# Mutations in a minibinder against an aldehyde dehydrogenase

The target was an aldehyde dehydrogenase family protein from Marinobacterium.

Target sequence: MHTTVTLDIQATAIWEAWNRRGFADRCQLLGPILEQLPAHAEAAATVRLAKQLLQDAAALEPVIALPGPTGESNELYLTGRGVVLVLGNEQSTHSLITCQLLAALACGNAVALHWPEQAEWSSALVDACHQSGVPKGALVLSEATSSKDLLQTPDLRLVISSGTPEHIIALNRTLAAQDGVLIQLVAETDTTNCPQLVSPDFLLRLVTEKTRTINTTAVGGNATLLELGSSAV

Starting binder sequence: MEVEIKLKVEDLNTGEIFEKELKLKVTSKDIKEIRENLRIIHAKVVEIARKIFEEEFGLNFIKPLEMEYDFDPFKYKDEDD

Co-folded model of the target and the binder:
Amino acid sequence: MHTTVTLDIQATAIWEAWNRRGFADRCQLLGPILEQLPAHAEAAATVRLAKQLLQDAAALEPVIALPGPTGESNELYLTGRGVVLVLGNEQSTHSLITCQLLAALACGNAVALHWPEQAEWSSALVDACHQSGVPKGALVLSEATSSKDLLQTPDLRLVISSGTPEHIIALNRTLAAQDGVLIQLVAETDTTNCPQLVSPDFLLRLVTEKTRTINTTAVGGNATLLELGSSAV
Amino acid sequence: MEVEIKLKVEDLNTGEIFEKELKLKVTSKDIKEIRENLRIIHAKVVEIARKIFEEEFGLNFIKPLEMEYDFDPFKYKDEDD
């Protein structure tokens, strides 16, 4: 009988609350963590990149009004994907893992971090996030000895990883071979230049689009017409 | 064809800002890919420029900040069927 290590799914309400804070609020909460990062050689570079990632994530918050029936307002907005796994290995750097983790949190995801090669450092990072106010259900440190069991986590939507091209190809084959919903992989194979992490597309791979409908019909004894801005036809 | 690009980057290791004007050759394949995803132009420029910034300034971990270019990918015709 095979025992699978799973994230604490009882955190669904906490994840939903974390996601609903919005990008700007999450980024404001996450910003102070940059002054409390565990020591590492690249800390200044980590802070520079993480600040830009948080600024870019905050810019994702504006909604787009969509056309709809009279009396309704439809909005397009971005939200987290759900459960995200950040995988470290011996090729991962502290800068890369920190920025991947913070970006995933800023985008409204629940995150599990797995980096046994740097267990104490990872614990200190997770602790710093929790002390800054990241809910314990939104960020967990994996205690698994192998990442393989984590790839079978129920409701997993996204894996963020790094390593050699051979490692990434093998990881992608493992994910594709599993039954169920295809899990997306965001990977970095150049851990020196981090072209994926610095790309304008990076944060968009951590979110999904949603729509919502708001009833705009006036309420009360006297109907109040809502005046919409004129469109430039 | 040749495209002139003004690229501003931050060296993430030091926080210093570097600017350079580049002349890059752009192929018909590159133009087609750029039309399909405009964000790919940044990735292609950074890929090429990284080597130039490494050789000229010794940089490796850079973040593109601003890019200006004299290229409109939608004005070119290609021969793809």

Every structure here, and every verdict on whether a mutation helped, hurt or left binding alone, came from computation rather than measurement.

Design 1. Asn13Asp put a negative charge in a binder loop. The starting design, serving as the current lead, could not be placed reliably on the target, so the contacts of Asn13 were unknown. The model rated the variant less likely to bind. It had no dependable placement either, leaving the decline unexplained.

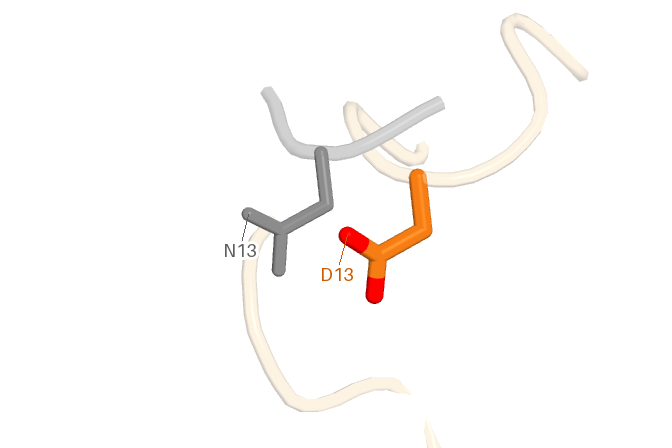
Asn13Asp, with the old side chain gray and the new one orange; target residues, blue in close-ups, are too distant to appear here. Each close-up shows one of several predicted models, with close polar atoms joined by dashes; only those that persist from model to model count as bonds in the text.

Design 2. Asn60Phe exchanged a polar loop residue, with no known partner, for an aromatic one. Predicted binding became less likely, and Asn60 stayed. The complex remained uncertain, so there was no evidence that the ring had found a surface to cover.

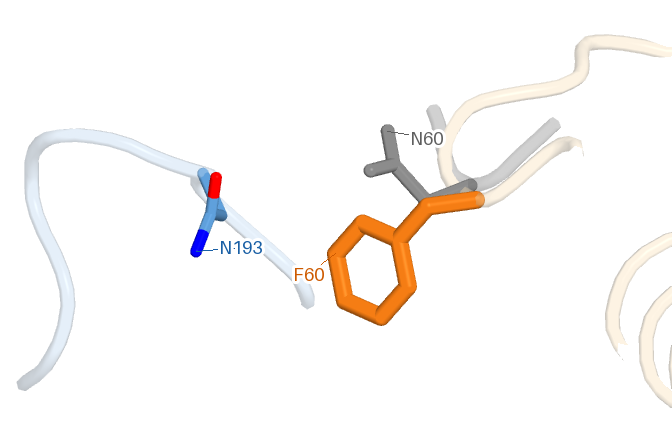
Asn60Phe near target Asn193, with the old binder overlaid on the new pose.

Design 3. Glu10Lys reversed a charge in the binder's first strand, where the glutamate's contacts were undefined. By the model, this design was less likely to bind than the current lead. No trustworthy structure emerged to show whether charge was the cause.

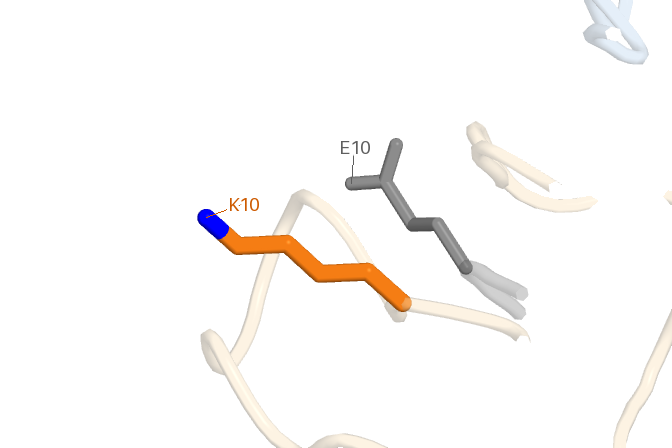
Glu10Lys, with the old binder overlaid on the new pose and no target residue within range.

Design 4. Phe61Ser replaced a large hydrophobic loop residue, whose partners could not be assigned, with a small polar one. The computed chance of binding fell. The serine's contacts were equally unclear, though removing the ring may have cost useful nonpolar surface.

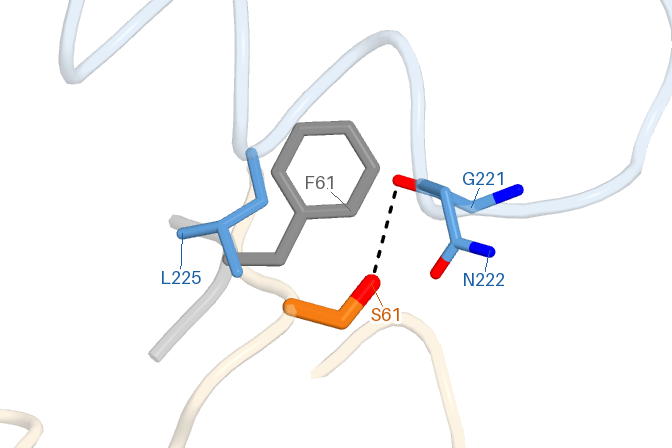
Phe61Ser with target Gly221, Asn222 and Leu225, the old binder superimposed on the new pose.

Design 5. Arg39Gln removed a positive charge from the binder's second helix, where the arginine had no established contacts. The variant came out less likely to bind in the model. Its position on the target was unresolved, so the reason stayed open.

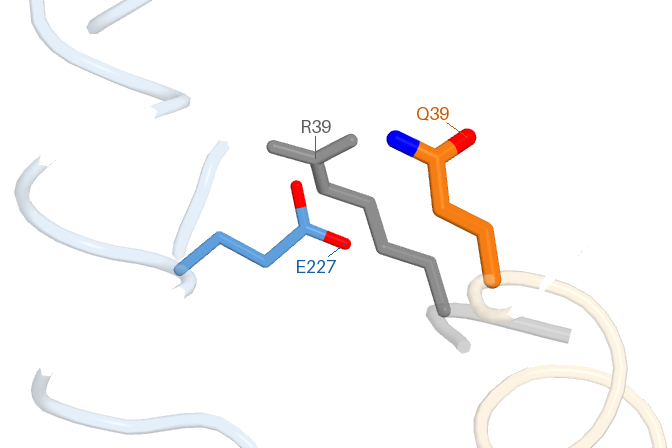
Arg39Gln beside target Glu227, with the old binder laid over the new pose.

Design 6. Arg39Val put a short, branched side chain in place of the same arginine. The model judged binding less likely, and Arg39 was retained. No contacts could be trusted, but since both polar and nonpolar replacements did worse, arginine's charge or reach may have mattered.

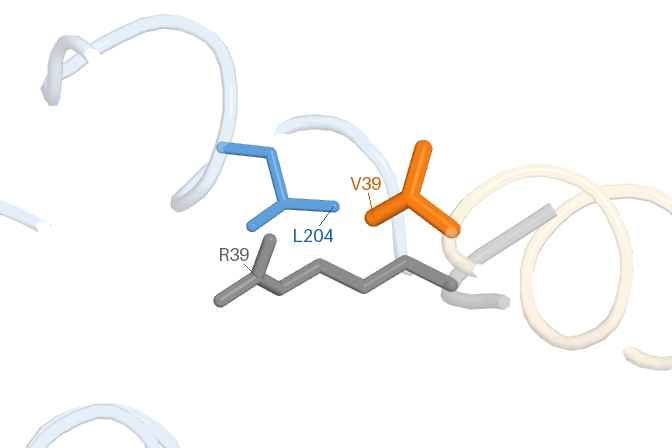
Arg39Val beside target Leu204, with the old binder laid over the new pose.

Design 7. Leu12Trp enlarged a hydrophobic binder loop residue whose target neighbours were unknown. Compared with the current lead, it was predicted to be less likely to bind. The tryptophan could not be located against the target with confidence, so excess bulk was only a possible cause.

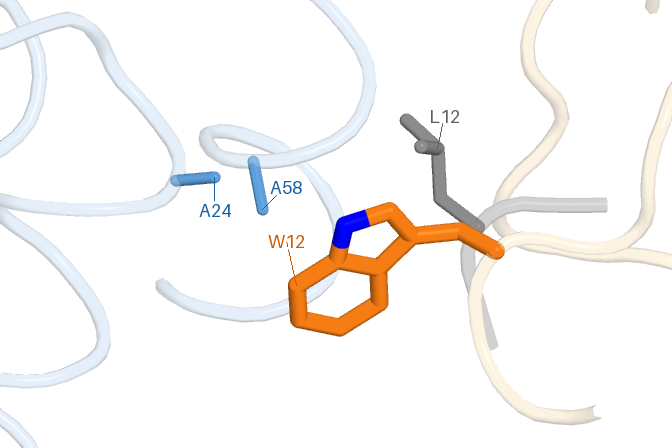
Leu12Trp with target Ala24 and Ala58, the old binder superimposed on the new pose.

Design 8. Leu12Met swapped that leucine for a flexible side chain of similar size. The modelled likelihood of binding dropped, and Leu12 stayed. The interface was again undefined, but taken with the tryptophan result, this suggested that leucine's shape mattered beyond its hydrophobicity.

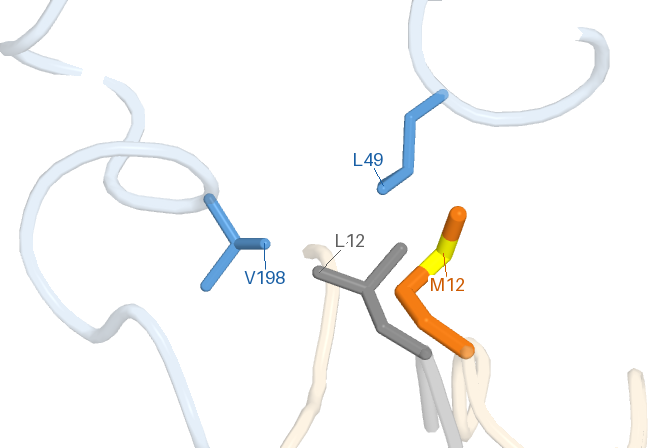
Leu12Met near target Leu49 and Val198, with the old binder overlaid on the new pose.

Design 9. Asp11Trp replaced a small acidic residue of the first strand, with no assignable partner, by a bulky aromatic one. The model found this design less likely to bind. Without a credible complex, the loss had no structural explanation.

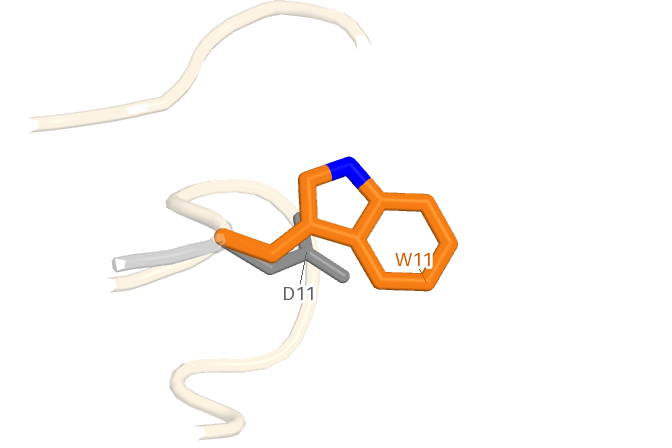
Asp11Trp, with no target residue near enough to draw.

Design 10. Arg50Glu reversed a charge in the second helix, at a position whose contacts were undetermined. Binding was computed to be less likely, so the starting design remained the current lead. The variant's placement was too uncertain to reveal why.

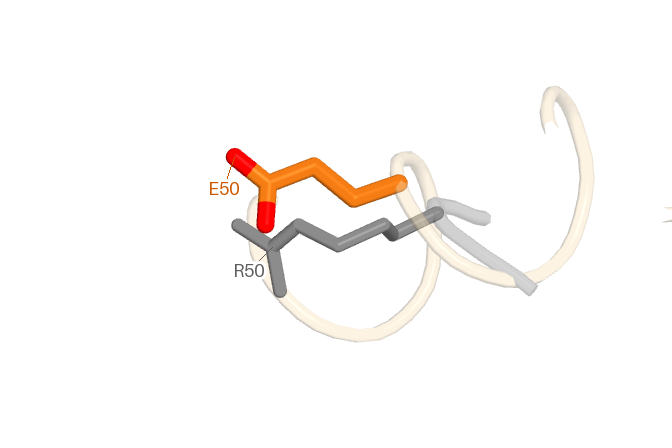
Arg50Glu, with the old binder overlaid on the new pose and no target residue nearby.

Design 11. Val46Phe enlarged a hydrophobic side chain in the second helix, where the valine had no known partner. By the model, the variant was far more likely to bind, and it became the current lead. The binder now took up a well-defined position, with Phe46 resting against target Pro200. Aromatic rings often stack favorably on proline, and the longer side chain probably supplied an anchor that valine could not.

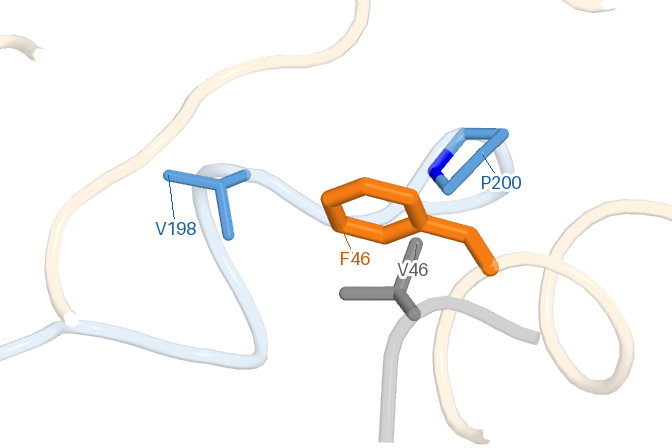
Val46Phe with target Val198 and Pro200, the old binder superimposed on the new pose.

Design 12. His42Glu, added to the Phe46 design, changed a residue one helical turn away that also touched target Pro200. The model rated the result more likely to bind, and the mutation was carried forward. Glu42 still lay against Pro200, so its contacts did not explain the gain. Glutamate's greater tendency to form helices may have contributed.

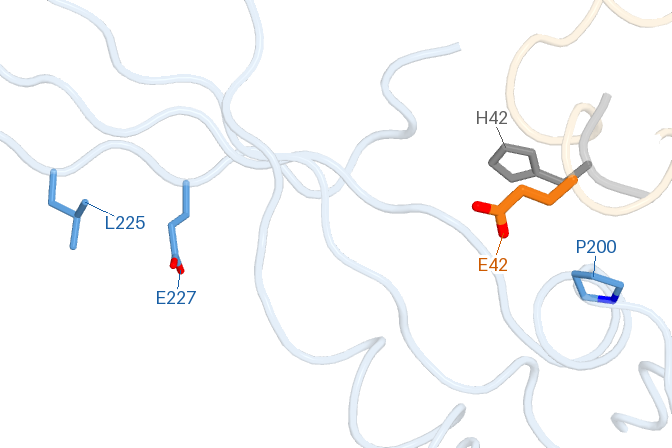
His42Glu with target Pro200, Leu225 and Glu227.

Design 13. Phe61Ser was made in the current lead, where the loop's phenylalanine packed against target Leu49 and Asn193. Predicted binding became far less likely, and the mutation was dropped. The binder no longer had a reliable placement. This suggested that Phe61 was another anchor, whose packing a small hydroxyl side chain could not replace.

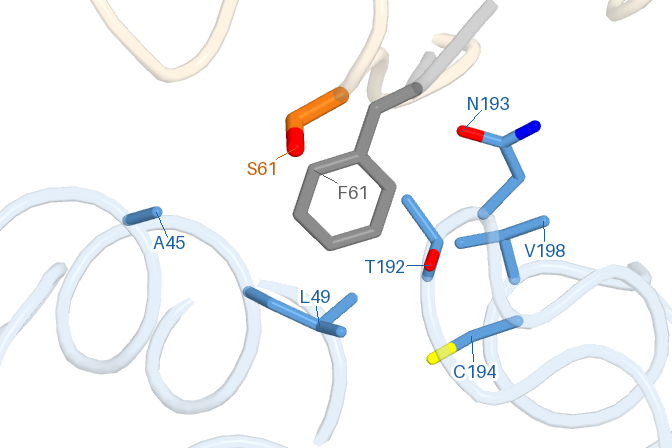
Phe61Ser laid onto the earlier design's pose, with target Ala45, Leu49, Thr192, Asn193, Cys194 and Val198.

Design 14. Phe46Trp enlarged the ring that, in the current lead, sat against target Val198 and Pro200. The model judged this design far less likely to bind, so Phe46 stayed. Trp46 kept Pro200 but lost Val198. Elsewhere, binder Asn60 gained contact with target Thr192, and binder Phe61 with target Ala45 and Cys194. However, binder Arg39 lost its salt bridge to target Glu209, while binder Glu10 and Glu42 parted from target Arg48 and Pro200, respectively. The larger ring probably shifted the binder into a poorer fit.

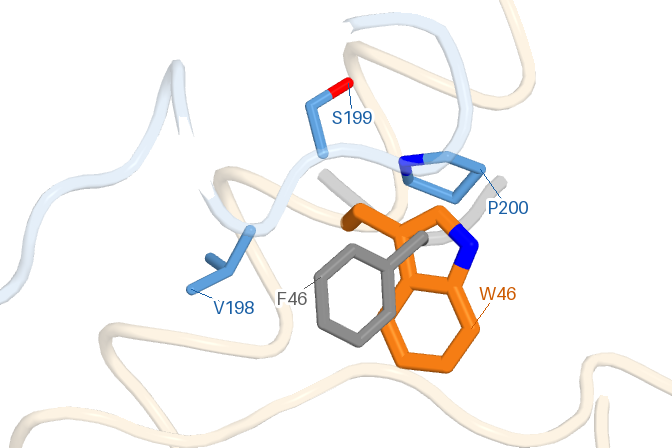
Phe46Trp with target Val198, Ser199 and Pro200.

Design 15. Glu10Met removed the charge from a first-strand residue that packed against target Arg48. The variant was more likely to bind, according to the model, and became the current lead. Met10 touched the same arginine. The glutamate had formed no salt bridge there, so methionine may simply have been a better match for the arginine's hydrocarbon stem.

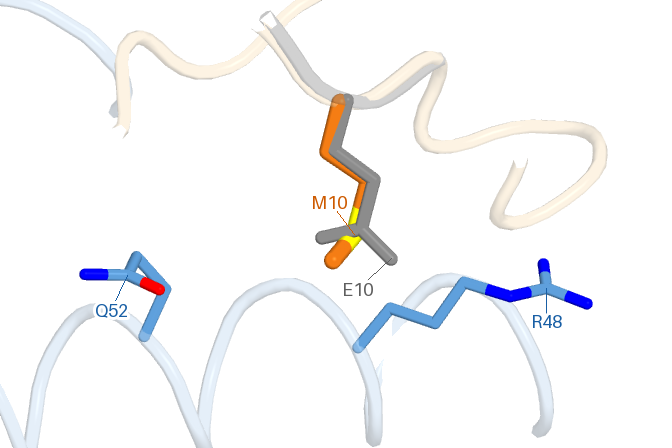
Glu10Met with target Arg48 and Gln52.

The best design overall was design 15, carrying Glu10Met + His42Glu + Val46Phe. It had a confidently modelled interface and was predicted to be far more likely to bind than the start.

Final sequence: MEVEIKLKVMDLNTGEIFEKELKLKVTSKDIKEIRENLRIIEAKVFEIARKIFEEEFGLNFIKPLEMEYDFDPFKYKDEDD

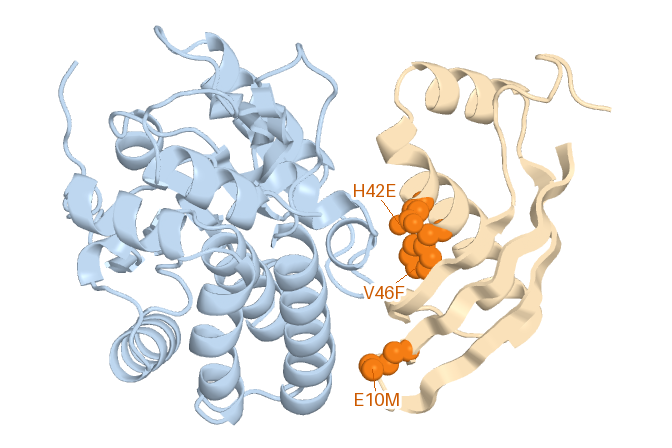
The final complex, with the target pale blue, the binder pale orange and side chains that differ from the start as orange spheres.

The predictions favored a binder that covered the target's Val198 and Pro200 with a ring of suitable size. Phenylalanine at binder position 46 did far better than either the smaller valine or the larger tryptophan. Binder Glu42, preferred over histidine, and Pro64 also met target Pro200, while binder Phe61 lay against target Asn193.

Along the target's helix, the model favored methionine over glutamate at binder position 10, against target Arg48. That arginine also hydrogen-bonded to the backbone of binder Leu12, Asn13 and Thr14, and Leu12 packed against it and target Leu49. Salt bridges joined binder Arg39 to target Glu209 and binder Lys63 to target Asp56, although Lys63 was never varied.

The clearest changes to avoid, by the predictions, were moving to valine or tryptophan at binder position 46 and to serine at 61. Lysine at 10 and the replacements tried at 11, 12, 13, 39, 50 and 60 were also disfavored, but were tested only in a binder without a settled interface.